# Interface mutations in a nanobody against a ParB-like nuclease domain protein

The target was a ParB-like nuclease domain protein, and the sequence used may represent one domain of it. The site was a mostly helical surface combining hydrophobic and charged side chains.

Target sequence: MKMYSVKALIDNALFYDAEALGLTREQLLLRKLSELSDEFMDSCQTLGIVSPICYDEEQNMIHEGCHRLIVAYMLGIEEIKGGTYLEIFNSDFLDMQDDLGLPLCQE

Starting nanobody (VHH): QVQLQESGGGLVQPGGSLRLSCAASGFTVSDYYMNWVRQAPGEGREWVSSILRGDDSTYYADSVKGRFTIARDNVKNTLYLLMDSLKSDDTAVYYCARGDGSGPLSFLDFGSWGQGTQVTVSS

All structures and effects on binding were predicted by computation, and none was measured experimentally. Residues were numbered sequentially along each chain, without an antibody numbering scheme. Each nanobody variant was compared with the parent sequence, meaning the best design up to that point.

## CDR1 and the CDR3 loop

The first variant combined Y to A at position 33, S to N at 102 and F to R at 110. In CDR1, Y33 had packed against target E26; in CDR3, S102 had grazed target D11 and F110 had lacked a steady partner. The combination was predicted to stabilize the complex and became the parent sequence. A33 only brushed E26, N102 remained marginal, and R110 made no lasting contact. Binder L52 now reached E26, possibly using room vacated by the tyrosine, although no mutation could be credited alone.

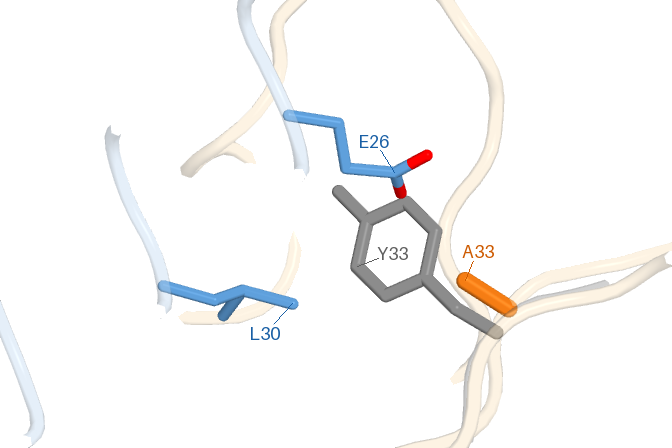
Y to A at position 33, with the old side chain gray, the new one orange and target E26 and L30 blue. Throughout, dashed lines are the polar contacts of just the one model drawn; a bond that most other predictions lack is treated as absent in the text.

Three CDR3 mutations followed: N to H at position 102, F to Y at 107 and L to N at 108. N102 had skimmed target D11, while F107 and L108 had rested on target L30 and Y73, respectively. This variant was expected to hurt binding severely. No reliable pose emerged, perhaps because two hydrophobic contacts had become more polar.

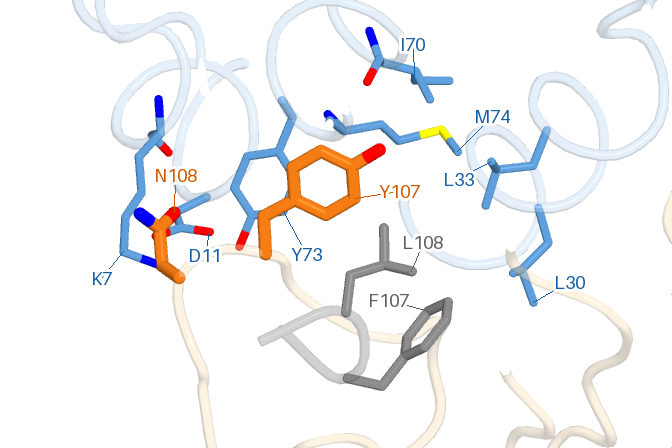
F to Y at 107 and L to N at 108, overlaid on the parent pose near target L30, L33 and Y73.

D to G at position 56, a CDR2 residue without steady contacts, was paired with P to G at 104, which had packed against target I10, E26 and L29. Strong destabilization was predicted. G104 kept only a glancing contact with E26, and binder L105 lost target L29. Removing proline probably cost both packing surface and loop rigidity.

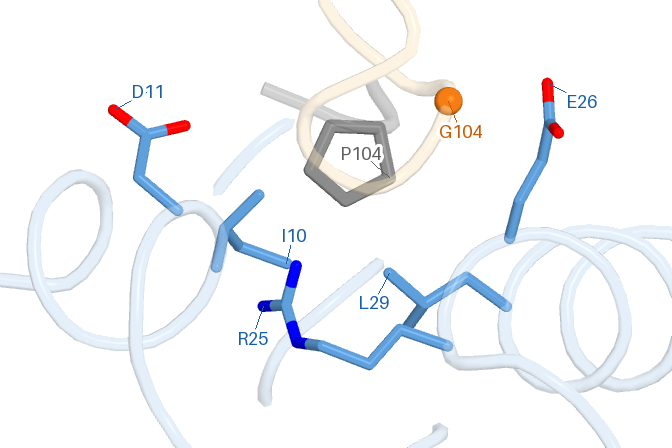
P to G at position 104, with target I10, E26 and L29.

Another variant carried P to I at position 104 and D to G at 109, replacing the same proline and an aspartate hydrogen-bonded to target Y73. The pair was expected to hurt greatly, and the nanobody could not be placed with confidence. An altered loop shape or the missing hydrogen bond could have been responsible.

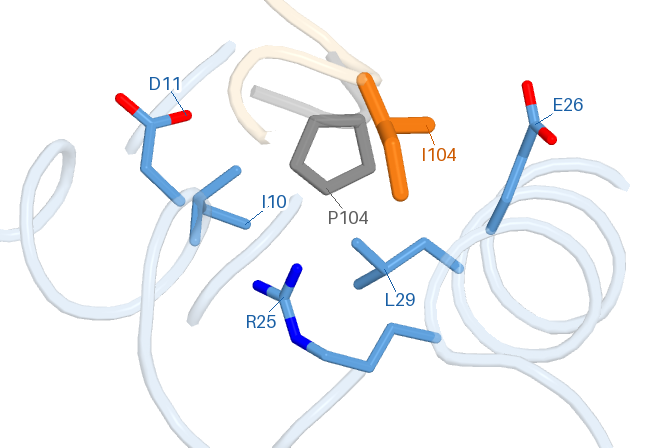
P to I at position 104, beside target I10, E26 and L29.

## CDR2 and CDR3 along the target helices

L to I at position 52 was combined with G to R at 103. L52 had lain against target E26, Q27 and L30, and G103 had scarcely reached target D11. These mutations were expected to help, and both were carried forward. I52 kept the same partners, while R103 packed against D11 and formed a salt bridge with it, which plausibly outweighed the nearby positive charge of target K7. Elsewhere, binder R53 gained a salt bridge to E26, binder Y59 and D62 reached target S34 and S37, respectively, and binder P104 lost target I10.

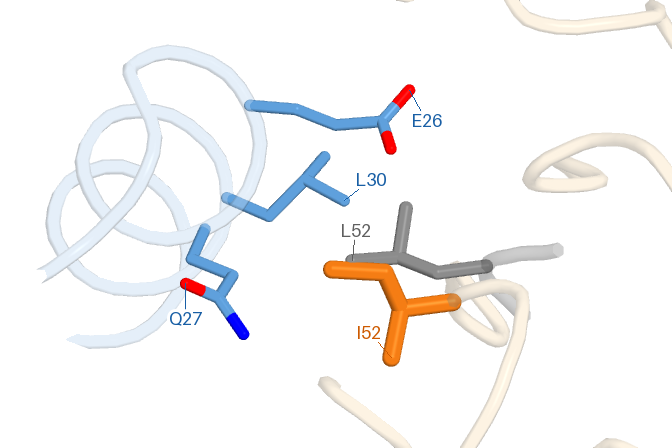
L to I at position 52, with target E26, Q27 and L30.

Next came N to S at position 102, R to G at 103 and L to K at 105. N102 had made a backbone hydrogen bond with target R25, and R103 had paired with D11. L105 had nestled among target I10, L29, I70 and Y73, with a backbone hydrogen bond to the last. The set was predicted to destabilize the complex greatly and gave no dependable pose. Burying lysine's charge among hydrophobic residues was a likely cost, alongside removal of the salt bridge.

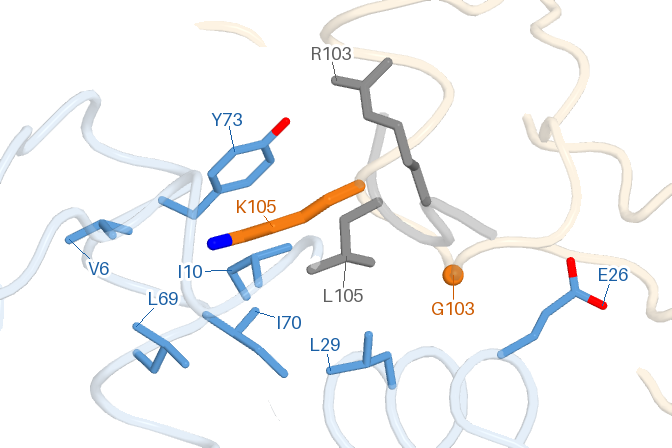
L to K at 105 and R to G at 103, overlaid on the parent pose near target I10, L29, I70 and Y73.

Y to F at position 59 accompanied P to Y at 104. Y59 had covered target L30, R31 and S34, and P104 had met target R25, E26 and L29. Together they were expected to hurt substantially. The binding geometry was uncertain; tyrosine may have been too bulky at 104, though the hydroxyl lost at 59 could also have mattered.

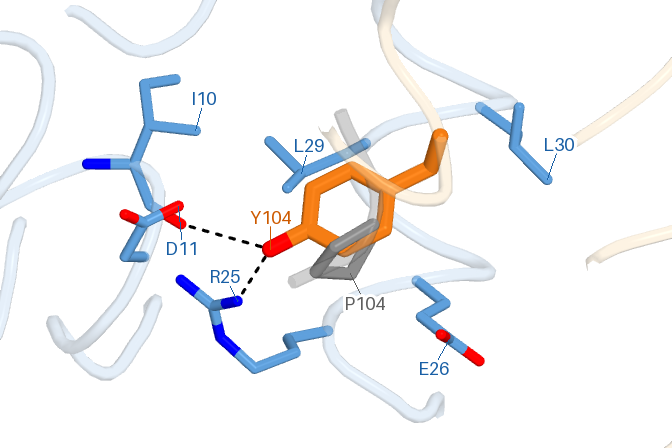
P to Y at position 104, with target R25, E26 and L29.

A further variant introduced S to Y at position 50, R to N at 53 and D to S at 109. S50 had contacted target L30, R53 had paired with target E26, and D109 had formed a salt bridge with target K7 besides its bond to Y73. The prediction was marked destabilization, without a trustworthy pose. Crowding at 50 and removal of two salt bridges were both plausible causes.

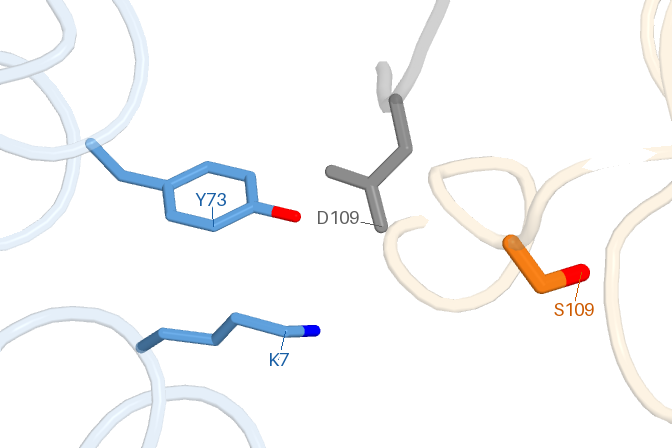
D to S at position 109, overlaid on the parent pose with target K7 and Y73.

R to G at position 103 was then made alone, replacing the arginine paired with target D11. It was expected to hurt, so arginine stayed. G103 hardly reached D11, and binder I52, D62 and N102 lost contacts with target L30, D38 and R25, respectively. Binder R110 took up a salt bridge to D11, and both it and binder D109 gained contacts with target Y73, apparently without compensating. This comparison isolated a predicted benefit of R103.

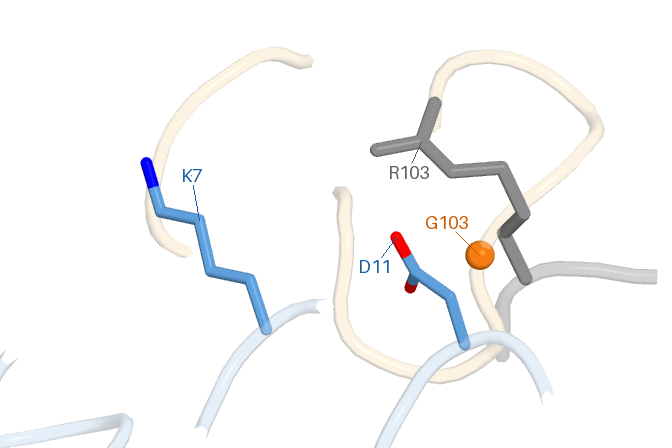
R to G at position 103, with target K7 and D11.

S to F at position 50 and F to L at 107 changed two residues that had both touched target L30. The variant was predicted to destabilize the complex severely. No convincing arrangement was found, suggesting that bulk could not simply be shifted between these positions.

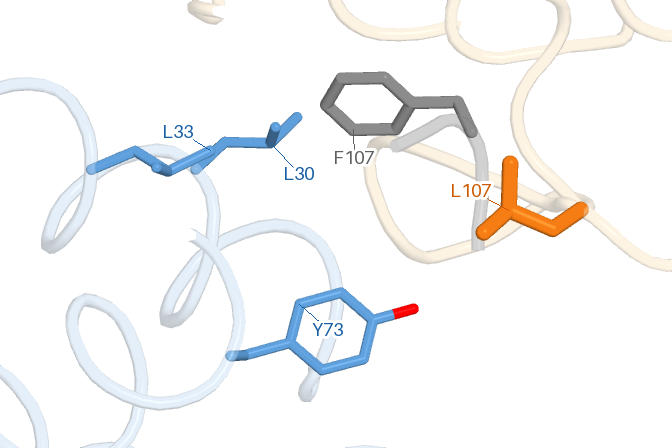
F to L at position 107, overlaid on the parent pose with target L30, L33 and Y73.

## CDR2 beside target E26 and Q27

I to L at position 52 restored the starting residue where isoleucine had contacted target E26, Q27 and L30. Predicted stability was essentially unchanged, and the parent sequence kept isoleucine. Leucine touched the same three residues, implying that the earlier paired gain came mainly from R103.

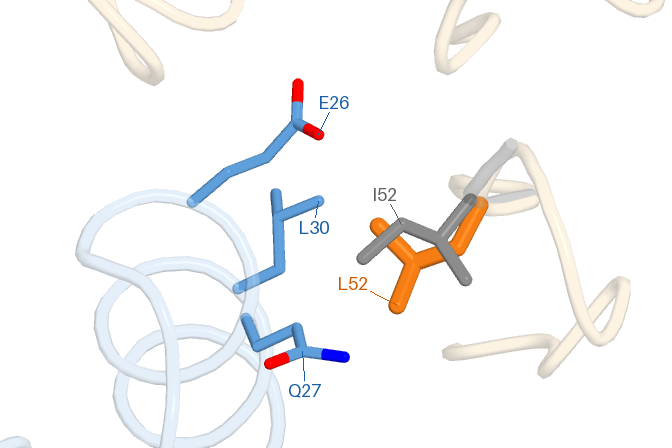
I to L at position 52, with target E26, Q27 and L30.

I to Y at position 52 replaced that same aliphatic contact with an aromatic side chain. The mutation was predicted to stabilize the complex and entered the parent sequence. Y52 packed against target E26 and Q27 and hydrogen-bonded to target T24 in the adjoining loop. That added polar reach probably outweighed the loss of its L30 contact and of the backbone hydrogen bond between binder L105 and target Y73.

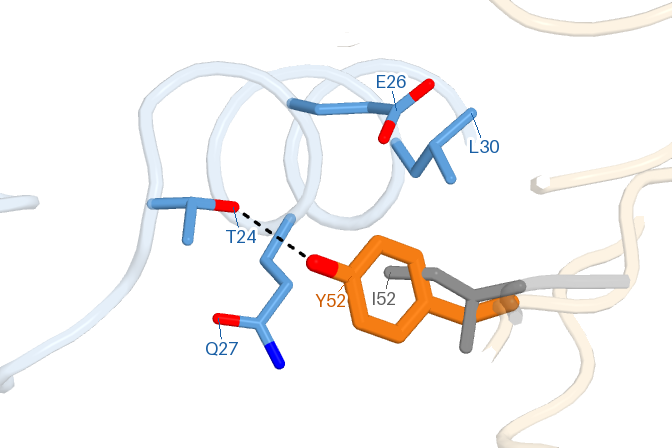
I to Y at position 52, with target T24, E26, Q27 and L30.

## The surface around target L30 and Y73

Y to T at position 52 was joined by L to M at 105 and F to M at 107. Y52 had engaged target T24, E26 and Q27, L105 the cluster around target I10 and I70, and F107 target L30 and L33. The trio was expected to hurt considerably and yielded no reliable pose. Flexible methionines may have fitted less snugly, and threonine was probably too short to reach T24.

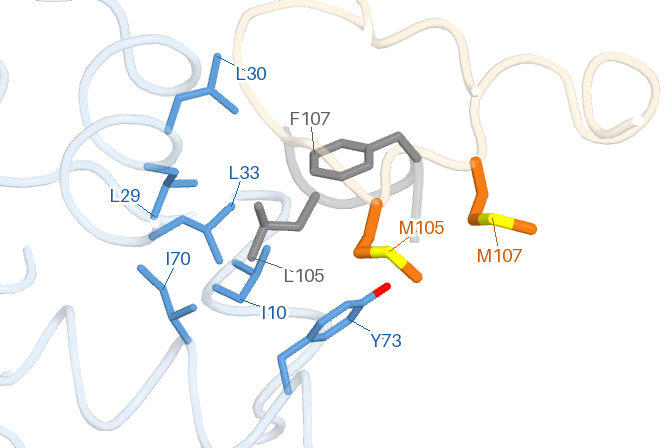
L to M at 105 and F to M at 107, overlaid on the parent pose near target I10, L30, L33 and I70.

L to F at position 108 enlarged a side chain that had leaned on target Y73. A large destabilization was predicted. The pose was unresolved, but the rigid ring may not have fitted the space that leucine occupied.

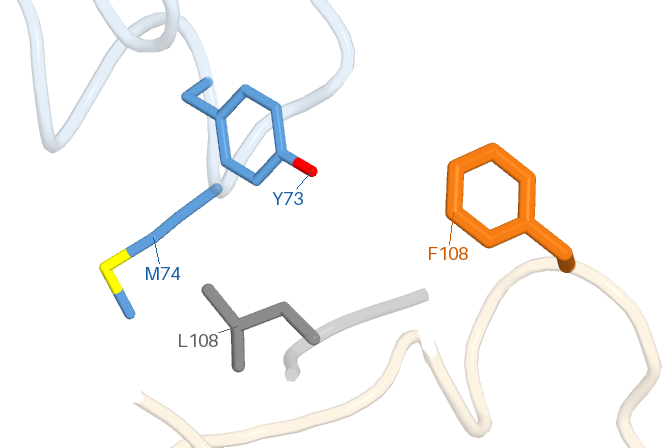
L to F at position 108, overlaid on the parent pose with target Y73 and M74.

Y to W at position 59 and P to G at 104 altered contacts with target L30, R31 and S34 and with target R25, E26 and L29, respectively. These mutations were expected to hurt badly, and no pose was well supported. Every variant lacking P104 had fared poorly, consistent with a role in shaping CDR3, although each carried a second mutation.

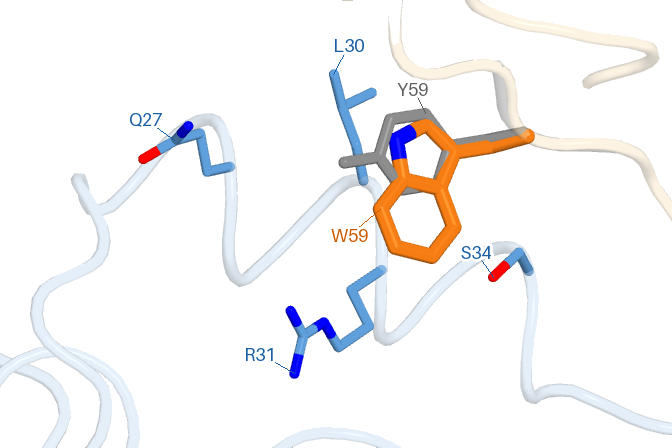
Y to W at position 59, overlaid on the parent pose with target L30, R31 and S34.

F to I at position 107 exchanged the ring lying on target L30 and L33 for a branched side chain. This alone was predicted to destabilize the complex strongly, leaving its geometry uncertain. Hydrophobicity appeared insufficient without phenylalanine's shape, in keeping with the variants containing tyrosine, leucine or methionine there.

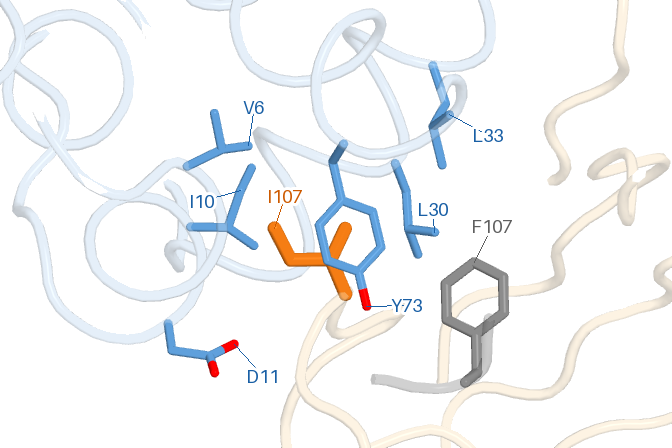
F to I at position 107, overlaid on the parent pose with target L30, L33 and Y73.

S to K at position 50 lengthened the small CDR2 residue touching target L30. Lysine was expected to hurt greatly. No credible pose formed, possibly because a long, charged side chain could not be accommodated against leucine.

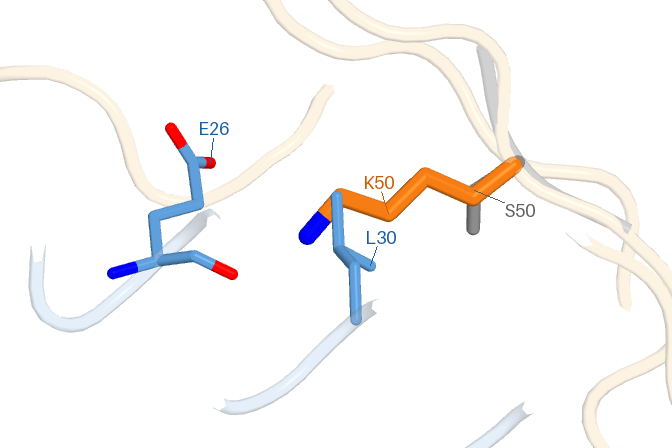
S to K at position 50, overlaid on the parent pose with target E26 and L30.

S to A at position 50 removed only the hydroxyl from that L30 neighbour. Severe destabilization was predicted, again with no dependable pose. The L30 contact did not explain this; serine's small size and its hydroxyl may both have been needed to maintain local structure.

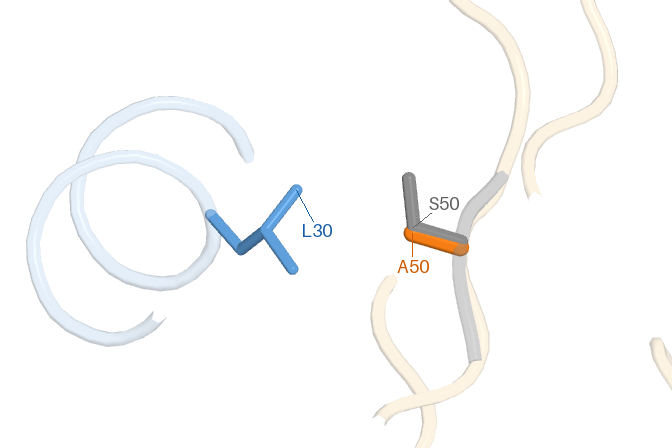
S to A at position 50, overlaid on the parent pose with target L30.

## The interface as a whole

The best design carried A33, Y52, N102, R103 and R110, and was predicted to form a far more stable complex than the starting nanobody.

Final sequence: QVQLQESGGGLVQPGGSLRLSCAASGFTVSDYAMNWVRQAPGEGREWVSSIYRGDDSTYYADSVKGRFTIARDNVKNTLYLLMDSLKSDDTAVYYCARGDGNRPLSFLDRGSWGQGTQVTVSS

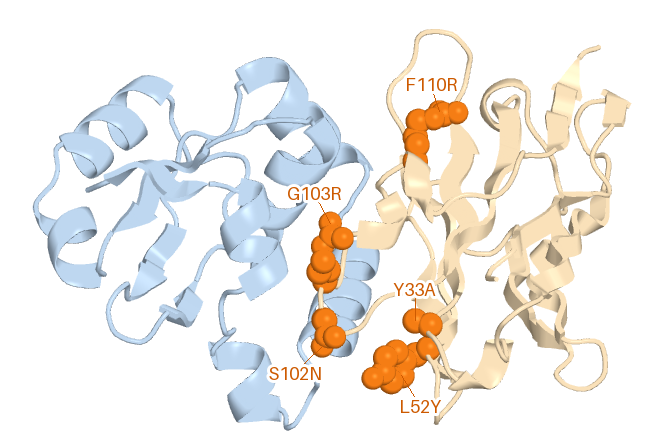
The final complex, with the target pale blue, the binder pale orange and side chains that differ from the start as orange spheres.

The predictions favored a closely fitted hydrophobic centre built from CDR3: L105 among target I10, L29, I70 and Y73, F107 on target L30 and L33, L108 on Y73, and probably a rigid proline at 104. Binder S50 and Y59 also covered L30, while framework W47, which was never varied, lay on target L33 and S34.

Around that centre, they favored polar side chains with enough reach, chiefly arginine at 103 for target D11 and tyrosine at 52 for target T24. Binder R53 and D109 engaged target E26 and Y73, respectively, although their contributions were not isolated.

The clearest changes to avoid were lysine or alanine at 50, isoleucine at 107, phenylalanine at 108 and, less severely, glycine at 103. Combined mutations also argued against replacing P104, L105 or Y59. At the centre of this interface, even chemically modest substitutions were expected to hurt.